Biochemist: How does a binder grip a surface where an exposed tryptophan and isoleucines sit among charged side chains? It has to cover the greasy part without stranding a charge. The target is the proteolytic subunit of the ATP-dependent Clp protease from Plantago, and the binder is a nanobody.

Target: MPVGVPQLSFQIPGTTEDEDDKKNRLSHQRFLFVGDDIDPESANHAVGLITIYGIENKEEIIHCYINSNGGSAIGGLAIFASVTTGIAPVHTICVGTAISMASFILSGGVSTKRLAFPHARVMIHQPVSSYLDGDLGISALDLKQILSIRASVIYGYHATTKQPPWIIAIDLERDVFMTPEEAVAYGIVDVVGFKIEI

Starting nanobody: QVQLQESGGGVVGPGGSLRLACAFSGRPSRNFYIAWFRQTPGEERDFVAAILVSDGATSYGDFVEGRFTITRDNAKNTVNLQMNFLKPEDTADYYCAAVQTHAGERRKDYWGQGTQVTVSS

Co-folded model of the target and the binder:
């Protein structure tokens, strides 16, 4: 599963752990990973986690680690919506790559708390072929849907980066990625570094 | 500092064609777009088309509908806008602009003086 709750279980040194201690320790683990390809299943799982964490504690930050080349546009939009409009604030962190829809999700984190590691690579690029695979993408209705999705991505980036939509439209057609410093200048992230907290 | 000069404007009948050119000079500190905008009196400038000078990636405004093509000639530091199937609604002042890539909120855009396109019946 490329997306999900980290399977971390640990114990405070020098203590024996019981059922209530496990629940308390797990209830303070508020992070998820968006890894590998984004697909409907992984997107639904990520959305569910963000929602559950928000219901459990609407004031504590959720940490969303990203290392993904993108994938489903619909799945990516769903995760983005959860990150930007969810119950609790989300800190997005690019630990490796954030390409296409993964970069889009990265940009949606809470302002001032979007981070890229110094070795990270960020690319805004929409993989049209993965959505329009095969002959099924030829109908006029499918074209209208695709153009609507593309517009949603363009205006989403406009909102998160403050770049004019026509600049974003050009950059979505490119196969070029950004350094973390360029991603800060573009407005995708706020900070380059290893710090996860303020 | 970047300097821009538009040329190629004029009067043409409906369905006709014009080719605008934007000659640029100066030392860009970063990669940049050359973009065309148009303006009718009393209105804000509308985005027409843009090209990234380094690799030729393009974008077009919705109203273009495949009628215009933007191209670059890096040897001559010129960006051309081929406008086909012109309509009276395309009558406007056309401006080119140089816009730097990856600039923050302190981005400085450079503008030409404009060239008039008139499409008359």
């Amino acid at each position: 599963m490329p997306v999900g709750v980290p399977q971390l279980s640990f114990q405070i040194p020098g203590t024996t752990e019981d059922e209530d201690d496990k629940k308390n320790r797990l209830s303070h683990q508020r992070f998820l990973f968006v890894g590998d390809d984004i697909d409907p299943e992984s997107a639904n799982h990520a959305v569910g986690l963000i929602t559950i964490y928000g219901i459990e504690n609407k004031e504590e930050i959720i940490h969303c680690y990203i290392n993904s080349n993108g994938g489903s546009a619909i799945g990516g939009l769903a995760i983005f919506a959860s990150v930007t409009t969810g119950i609790a604030p989300v800190h997005t962190i690019c630990v490796g790559t954030a390409i296409s829809m993964a970069s889009f999700i990265l940009s949606g984190g809470v302002s001032t708390k979007r981070l890229a590691f110094p070795h990270a690579r960020v690319m805004i690029h929409q993989p049209v072929s993965s959505y329009l695979d095969g002959d099924l993408g030829i109908s006029a209705l499918d074209l209208k849907q695709i153009l609507s999705i593309r517009a949603s991505v363009i205006y989403g980036y406009h909102a998160t980066t403050k770049q004019p939509p026509w600049i974003i439209a050009i950059d979505l057609e490119r196969d070029v990625f950004m350094t973390p410093e360029e991603a800060v200048a573009y407005g995708i992230v706020d900070v380059v570094g290893f710090k996860i907290e303020i | 500092q970047v300097q821009l000069q538009e040329s190629g404007g004029g009067v043409v009948g409906p369905g006709g064609s014009l080719r605008l050119a934007c000659a640029f000079s100066g030392r860009p500190s970063r990669n940049f777009y050359i973009a065309w905008f148009r303006q009718t009196p009393g209105e804000e400038r509308d985005f027409v088309a843009a090209i990234l000078v380094s690799d030729g990636a393009t974008s077009y405004g919705d109203f273009v509908e495949g009628r215009f093509t933007i191209t670059r000639d890096n040897a001559k530091n010129t960006v051309n806008l081929q406008m086909n199937f012109l309509k009276p609604e395309d009558t406007a002042d056309y401006y080119c602009a140089a816009v730097q890539t990856h600039a923050g909120e302190r981005r400085k855009d450079y503008w030409g003086q404009g060239t008039q396109v008139t499409v008359s019946s």

Structural biologist: The site runs along a helix bearing the target's W166, I167, I170, D171 and E173, flanked by Q163 and R174 in loops. Numbering is sequential along each chain. Every structure and outcome here is computed, and nothing is measured.

Biochemist: The first round puts Y33K in the nanobody's CDR1 and I51P in CDR2. What happens?

Structural biologist: The predicted effect is strongly negative. Y33 lies against the target's W166, I167 and I170 and hydrogen-bonds to D171, while I51 only grazes I170. The variant has no reliable pose. Losing the ring could explain that, but so could proline distorting the backbone.

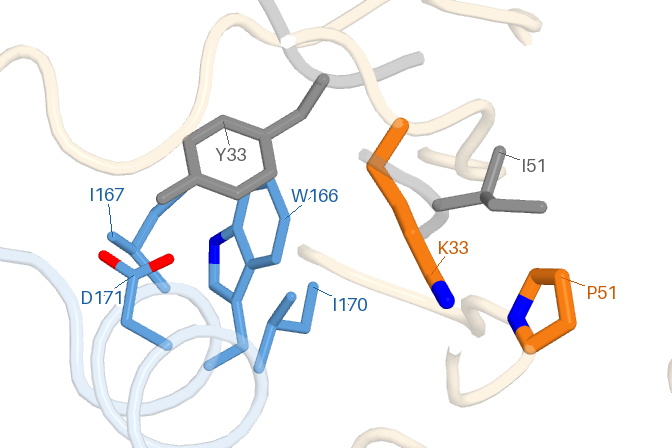
Y33K and I51P near the target's W166, I167, I170 and D171, with old side chains gray, new ones orange and target residues blue. The close-ups each come from a single predicted structure, whose polar contacts are dashed; the text counts only contacts that most of the models share.

Biochemist: What about Y33Q with D55T in CDR2?

Structural biologist: It is far inferior to the start by the score, and cannot be placed with confidence. Glutamine can hydrogen-bond but lacks tyrosine's broad face, and threonine cannot keep D55's salt bridge to the target's R174.

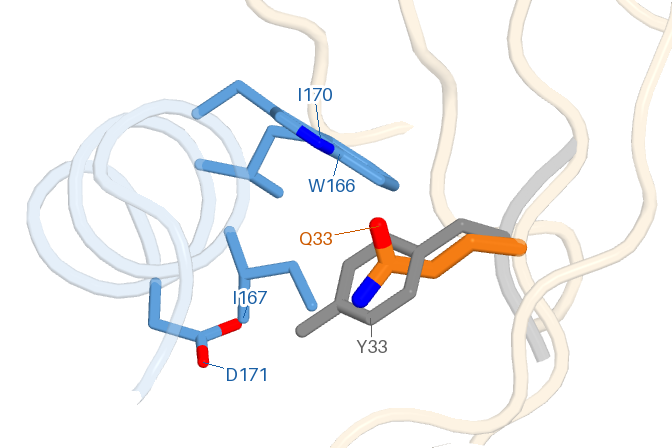
Y33Q laid onto the earlier pose, beside the target's W166, I167, I170 and D171.

Biochemist: And Y33I with T58N, also in CDR2?

Structural biologist: That is predicted to be very damaging, leaving no trustworthy pose. T58 only brushes the target's I170 and E173, so I suspect position 33, where isoleucine is greasy but offers D171 no hydrogen bond.

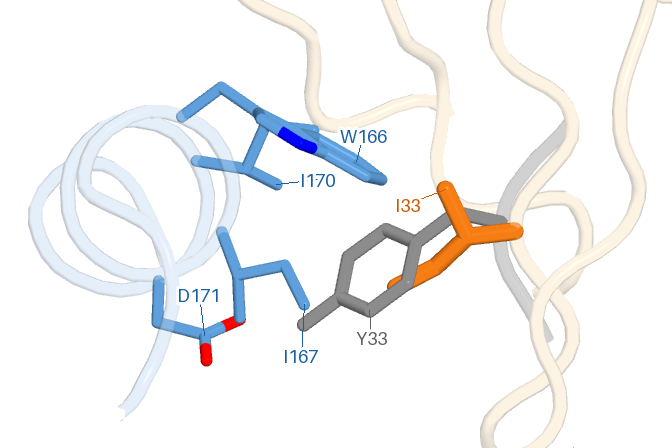
Y33I laid onto the earlier pose, beside the target's W166, I167, I170 and D171.

Biochemist: How does D55E do alone?

Structural biologist: Its predicted effect is positive, and it becomes the running best. Glutamate keeps the salt bridge to the target's R174 and also packs against it, although the binder's A57 stops doing so. The extra methylene probably lets the acid lie along the arginine.

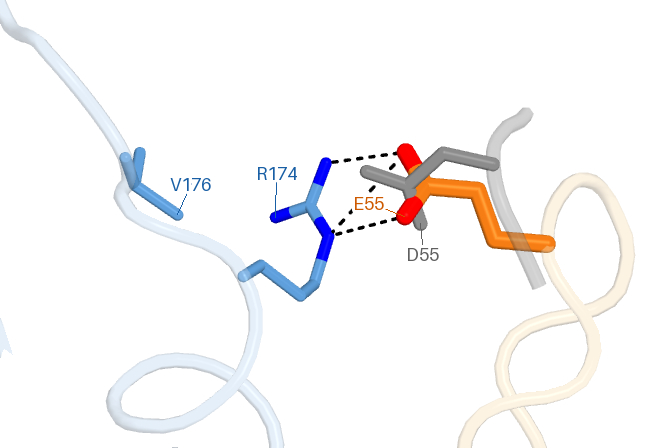
D55E with the target's R174 and V176.

Biochemist: Next come Y33H and E55I.

Structural biologist: They are far inferior to the running best by the score, with no dependable pose. Histidine is aromatic but may be too short to span I170 and D171 as tyrosine does, and isoleucine gives up the charge pairing with R174.

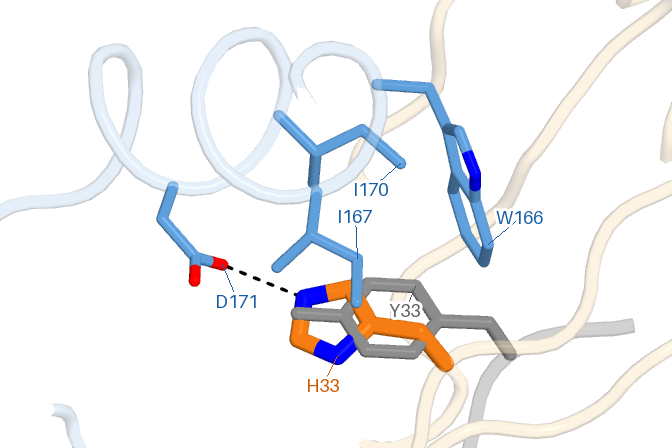
Y33H with the target's W166, I167, I170 and D171.

Biochemist: What does A35I do in CDR1?

Structural biologist: This single substitution is predicted to be severely damaging. A35 sits against the target's W166, as do the binder's F37, F47, A50 and V99. No convincing pose remains, and I infer that a branched side chain takes the room the indole needs.

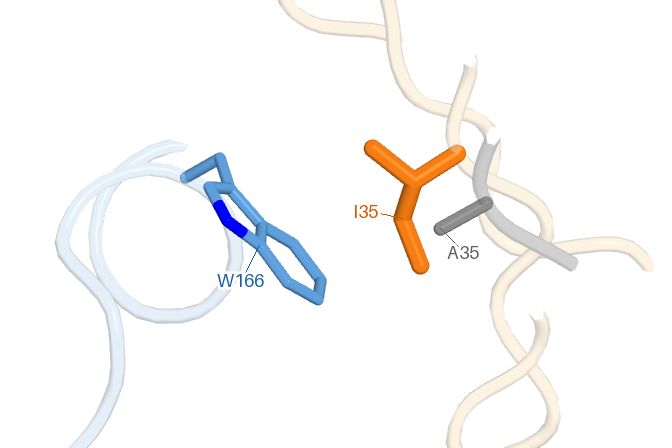
A35I with the target's W166.

Biochemist: And Y33R with A50I in CDR2?

Structural biologist: The predicted effect is sharply negative, and the pose uncertain. Arginine could in principle pair with D171 but lacks the ring, while isoleucine may crowd W166 where alanine fits. Either could be responsible.

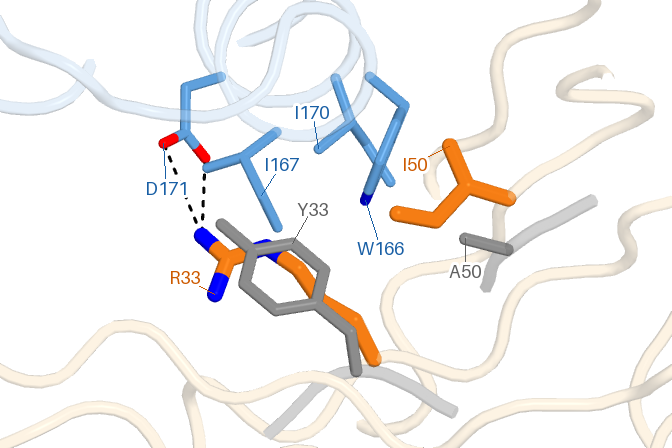
Y33R and A50I with the target's W166, I167, I170 and D171.

Biochemist: How about Y33D with R107S in CDR3?

Structural biologist: By the score it is greatly inferior, without a credible pose. Aspartate would replace a hydrogen-bond donor with a like charge near the target's D171, and serine is probably too short for R107's bond to Q163.

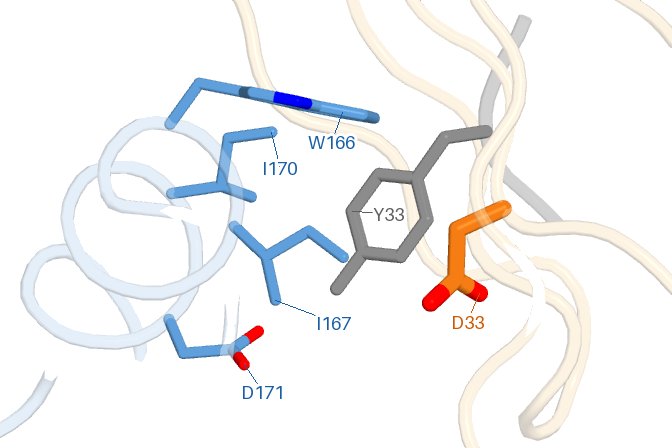
Y33D with the target's W166, I167, I170 and D171.

Biochemist: The next round pairs A57E in CDR2 with H102N in CDR3.

Structural biologist: They are predicted to be tolerated, with little change, so the running best stands. Position 57 goes from grazing I170 to packing against the target's E173, at the price of adjacent negative charges. N102 loses histidine's contact with Y186, while the binder's N31 gains a hydrogen bond to R174. Gains and losses may cancel.

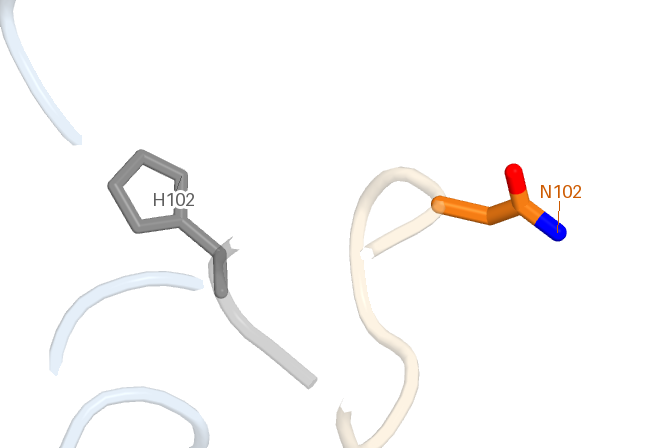
H102N, with the old binder laid onto the new pose and no target residue close enough to draw.

Biochemist: What of L52F in CDR2 with R107I?

Structural biologist: The predicted effect is about neutral, and neither is kept. Phenylalanine rests against R174 as leucine does. I107 loses the hydrogen bond to Q163, and the binder's H102 leaves Y186, suggesting that both contacts are dispensable.

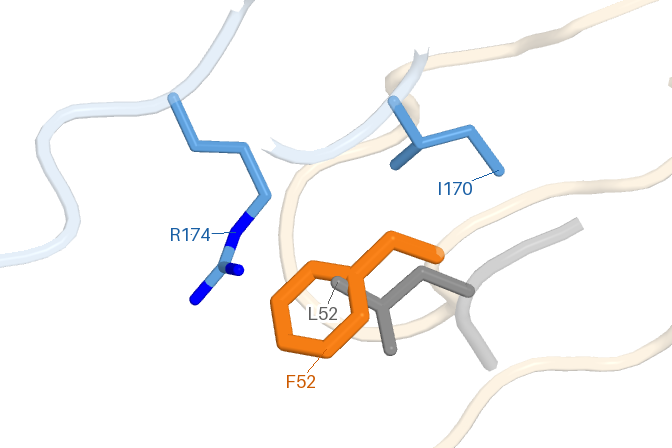
L52F with the target's I170 and R174.

Biochemist: And A57I with R106K in CDR3?

Structural biologist: This pair is far superior by the score and becomes the running best. Where alanine hardly reaches I170, isoleucine packs against both I170 and E173, without the repulsion glutamate would bring. Position 106 makes no lasting target contact before or after, so A57I is the likelier cause, though it is not isolated.

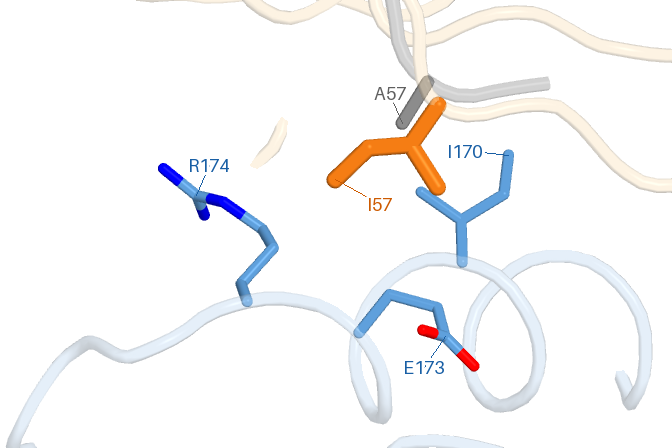
A57I with the target's I170, E173 and R174.

Biochemist: What follows from A35R with G104N in CDR3?

Structural biologist: A large negative effect is predicted, and the nanobody binds in a different modelled pose. Position 35 trades W166 for I167, and 104 shifts from brushing A185 to brushing R174. As with isoleucine, extra bulk at 35 may exclude the tryptophan, though G104N could contribute.

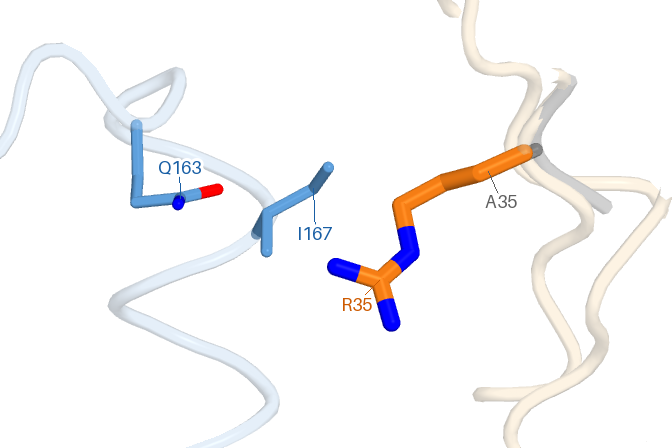
A35R near the target's Q163 and I167, with the old binder laid onto the new pose.

Biochemist: Then F32L in CDR1 and T101S in CDR3?

Structural biologist: They are predicted to be advantageous, and both join the running best. Neither new residue holds a steady target contact; previously only T101 grazes R174. Elsewhere, the binder's N31 gains a hydrogen bond to R174, Y33 adds packing against D171, and R107 meets I167. The loops may settle differently, but the substitutions' own contacts don't explain the gain.

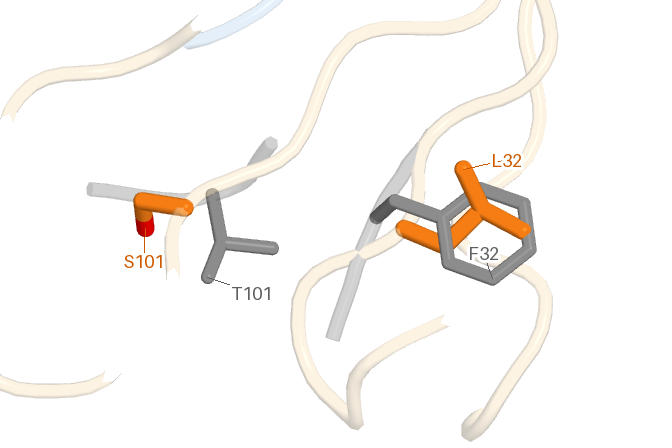
T101S and F32L, with the old binder laid onto the new pose and no target residue close enough to draw.

Biochemist: How does Y33D fare with L52Y?

Structural biologist: It is predicted to be highly damaging, with no reliable placement. L52 now contacts I170 and R174, and since phenylalanine there seems tolerated, losing Y33's packing and hydrogen bond is the stronger suspect.

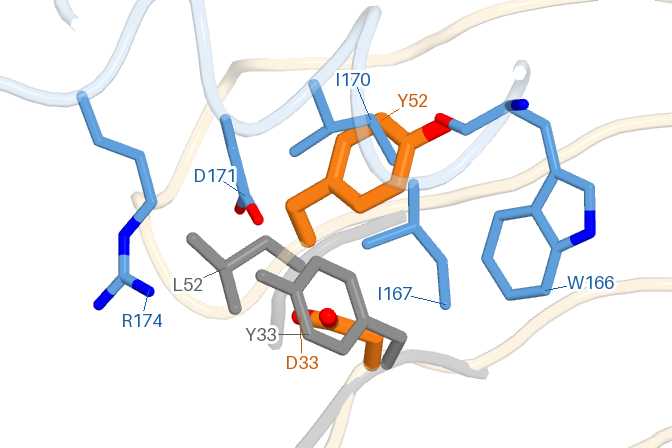
Y33D and L52Y laid onto the earlier pose, beside the target's W166, I167, I170, D171 and R174.

Biochemist: And I51M with T58W?

Structural biologist: The result is inferior by the score. Both positions only skim I170 before and after, so the contacts don't account for the loss.

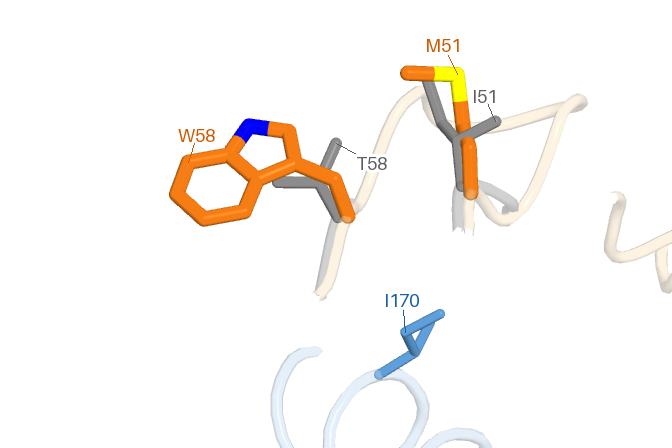
I51M and T58W with the target's I170.

Biochemist: What about A50S?

Structural biologist: Its predicted effect is negative. Serine still touches W166, and the binder's V99 gains I167, but S59 loses I170. A hydroxyl probably suits this nonpolar spot less well than a plain methyl.

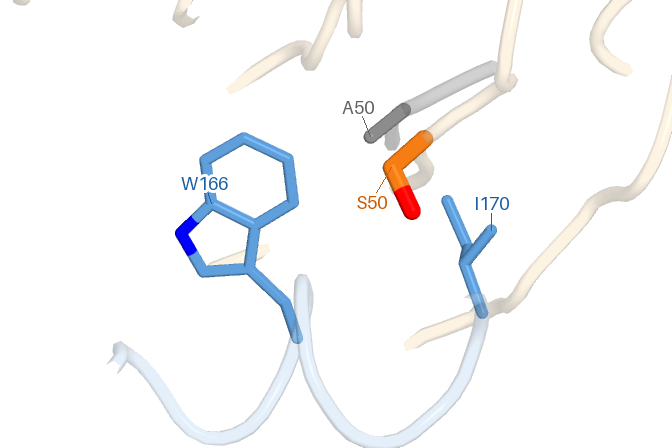
A50S with the target's W166 and I170.

Biochemist: Which design comes out best overall?

Structural biologist: The one carrying F32L, D55E, A57I, T101S and R106K. It is far superior to the start by the score, with a confidently predicted interface.

Final nanobody: QVQLQESGGGVVGPGGSLRLACAFSGRPSRNLYIAWFRQTPGEERDFVAAILVSEGITSYGDFVEGRFTITRDNAKNTVNLQMNFLKPEDTADYYCAAVQSHAGEKRKDYWGQGTQVTVSS

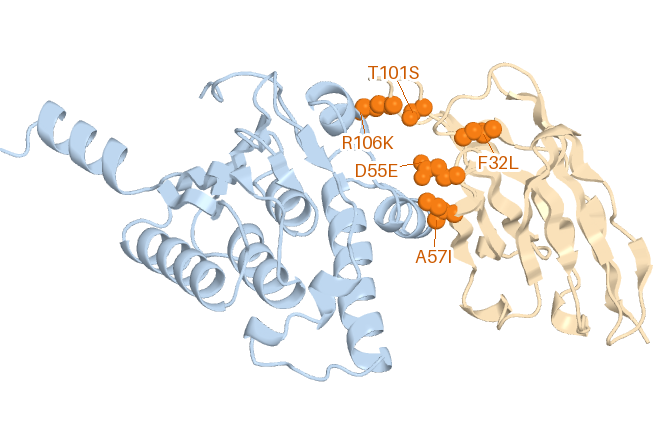
The whole final complex, with the target pale blue, the binder pale orange and side chains that differ from the start as orange spheres.

Biochemist: So what does this target want from a binder?

Structural biologist: The predictions favor a nonpolar pocket for the target's W166, with alanines at binder positions 35 and 50 alongside F37, F47 and V99. They favor tyrosine at 33, covering the hydrophobic patch while hydrogen-bonding to D171; every variant replacing it fares far worse, although each carries a second substitution. They favor glutamate at 55 for the target's R174, supported by N31, and hydrophobic side chains at 52 and 57 over I170. The CDR3 contacts with Q163 and Y186 appear to matter less. The changes to avoid, by these predictions, are replacing Y33, adding bulk at 35, and making 50 polar or, less certainly, larger.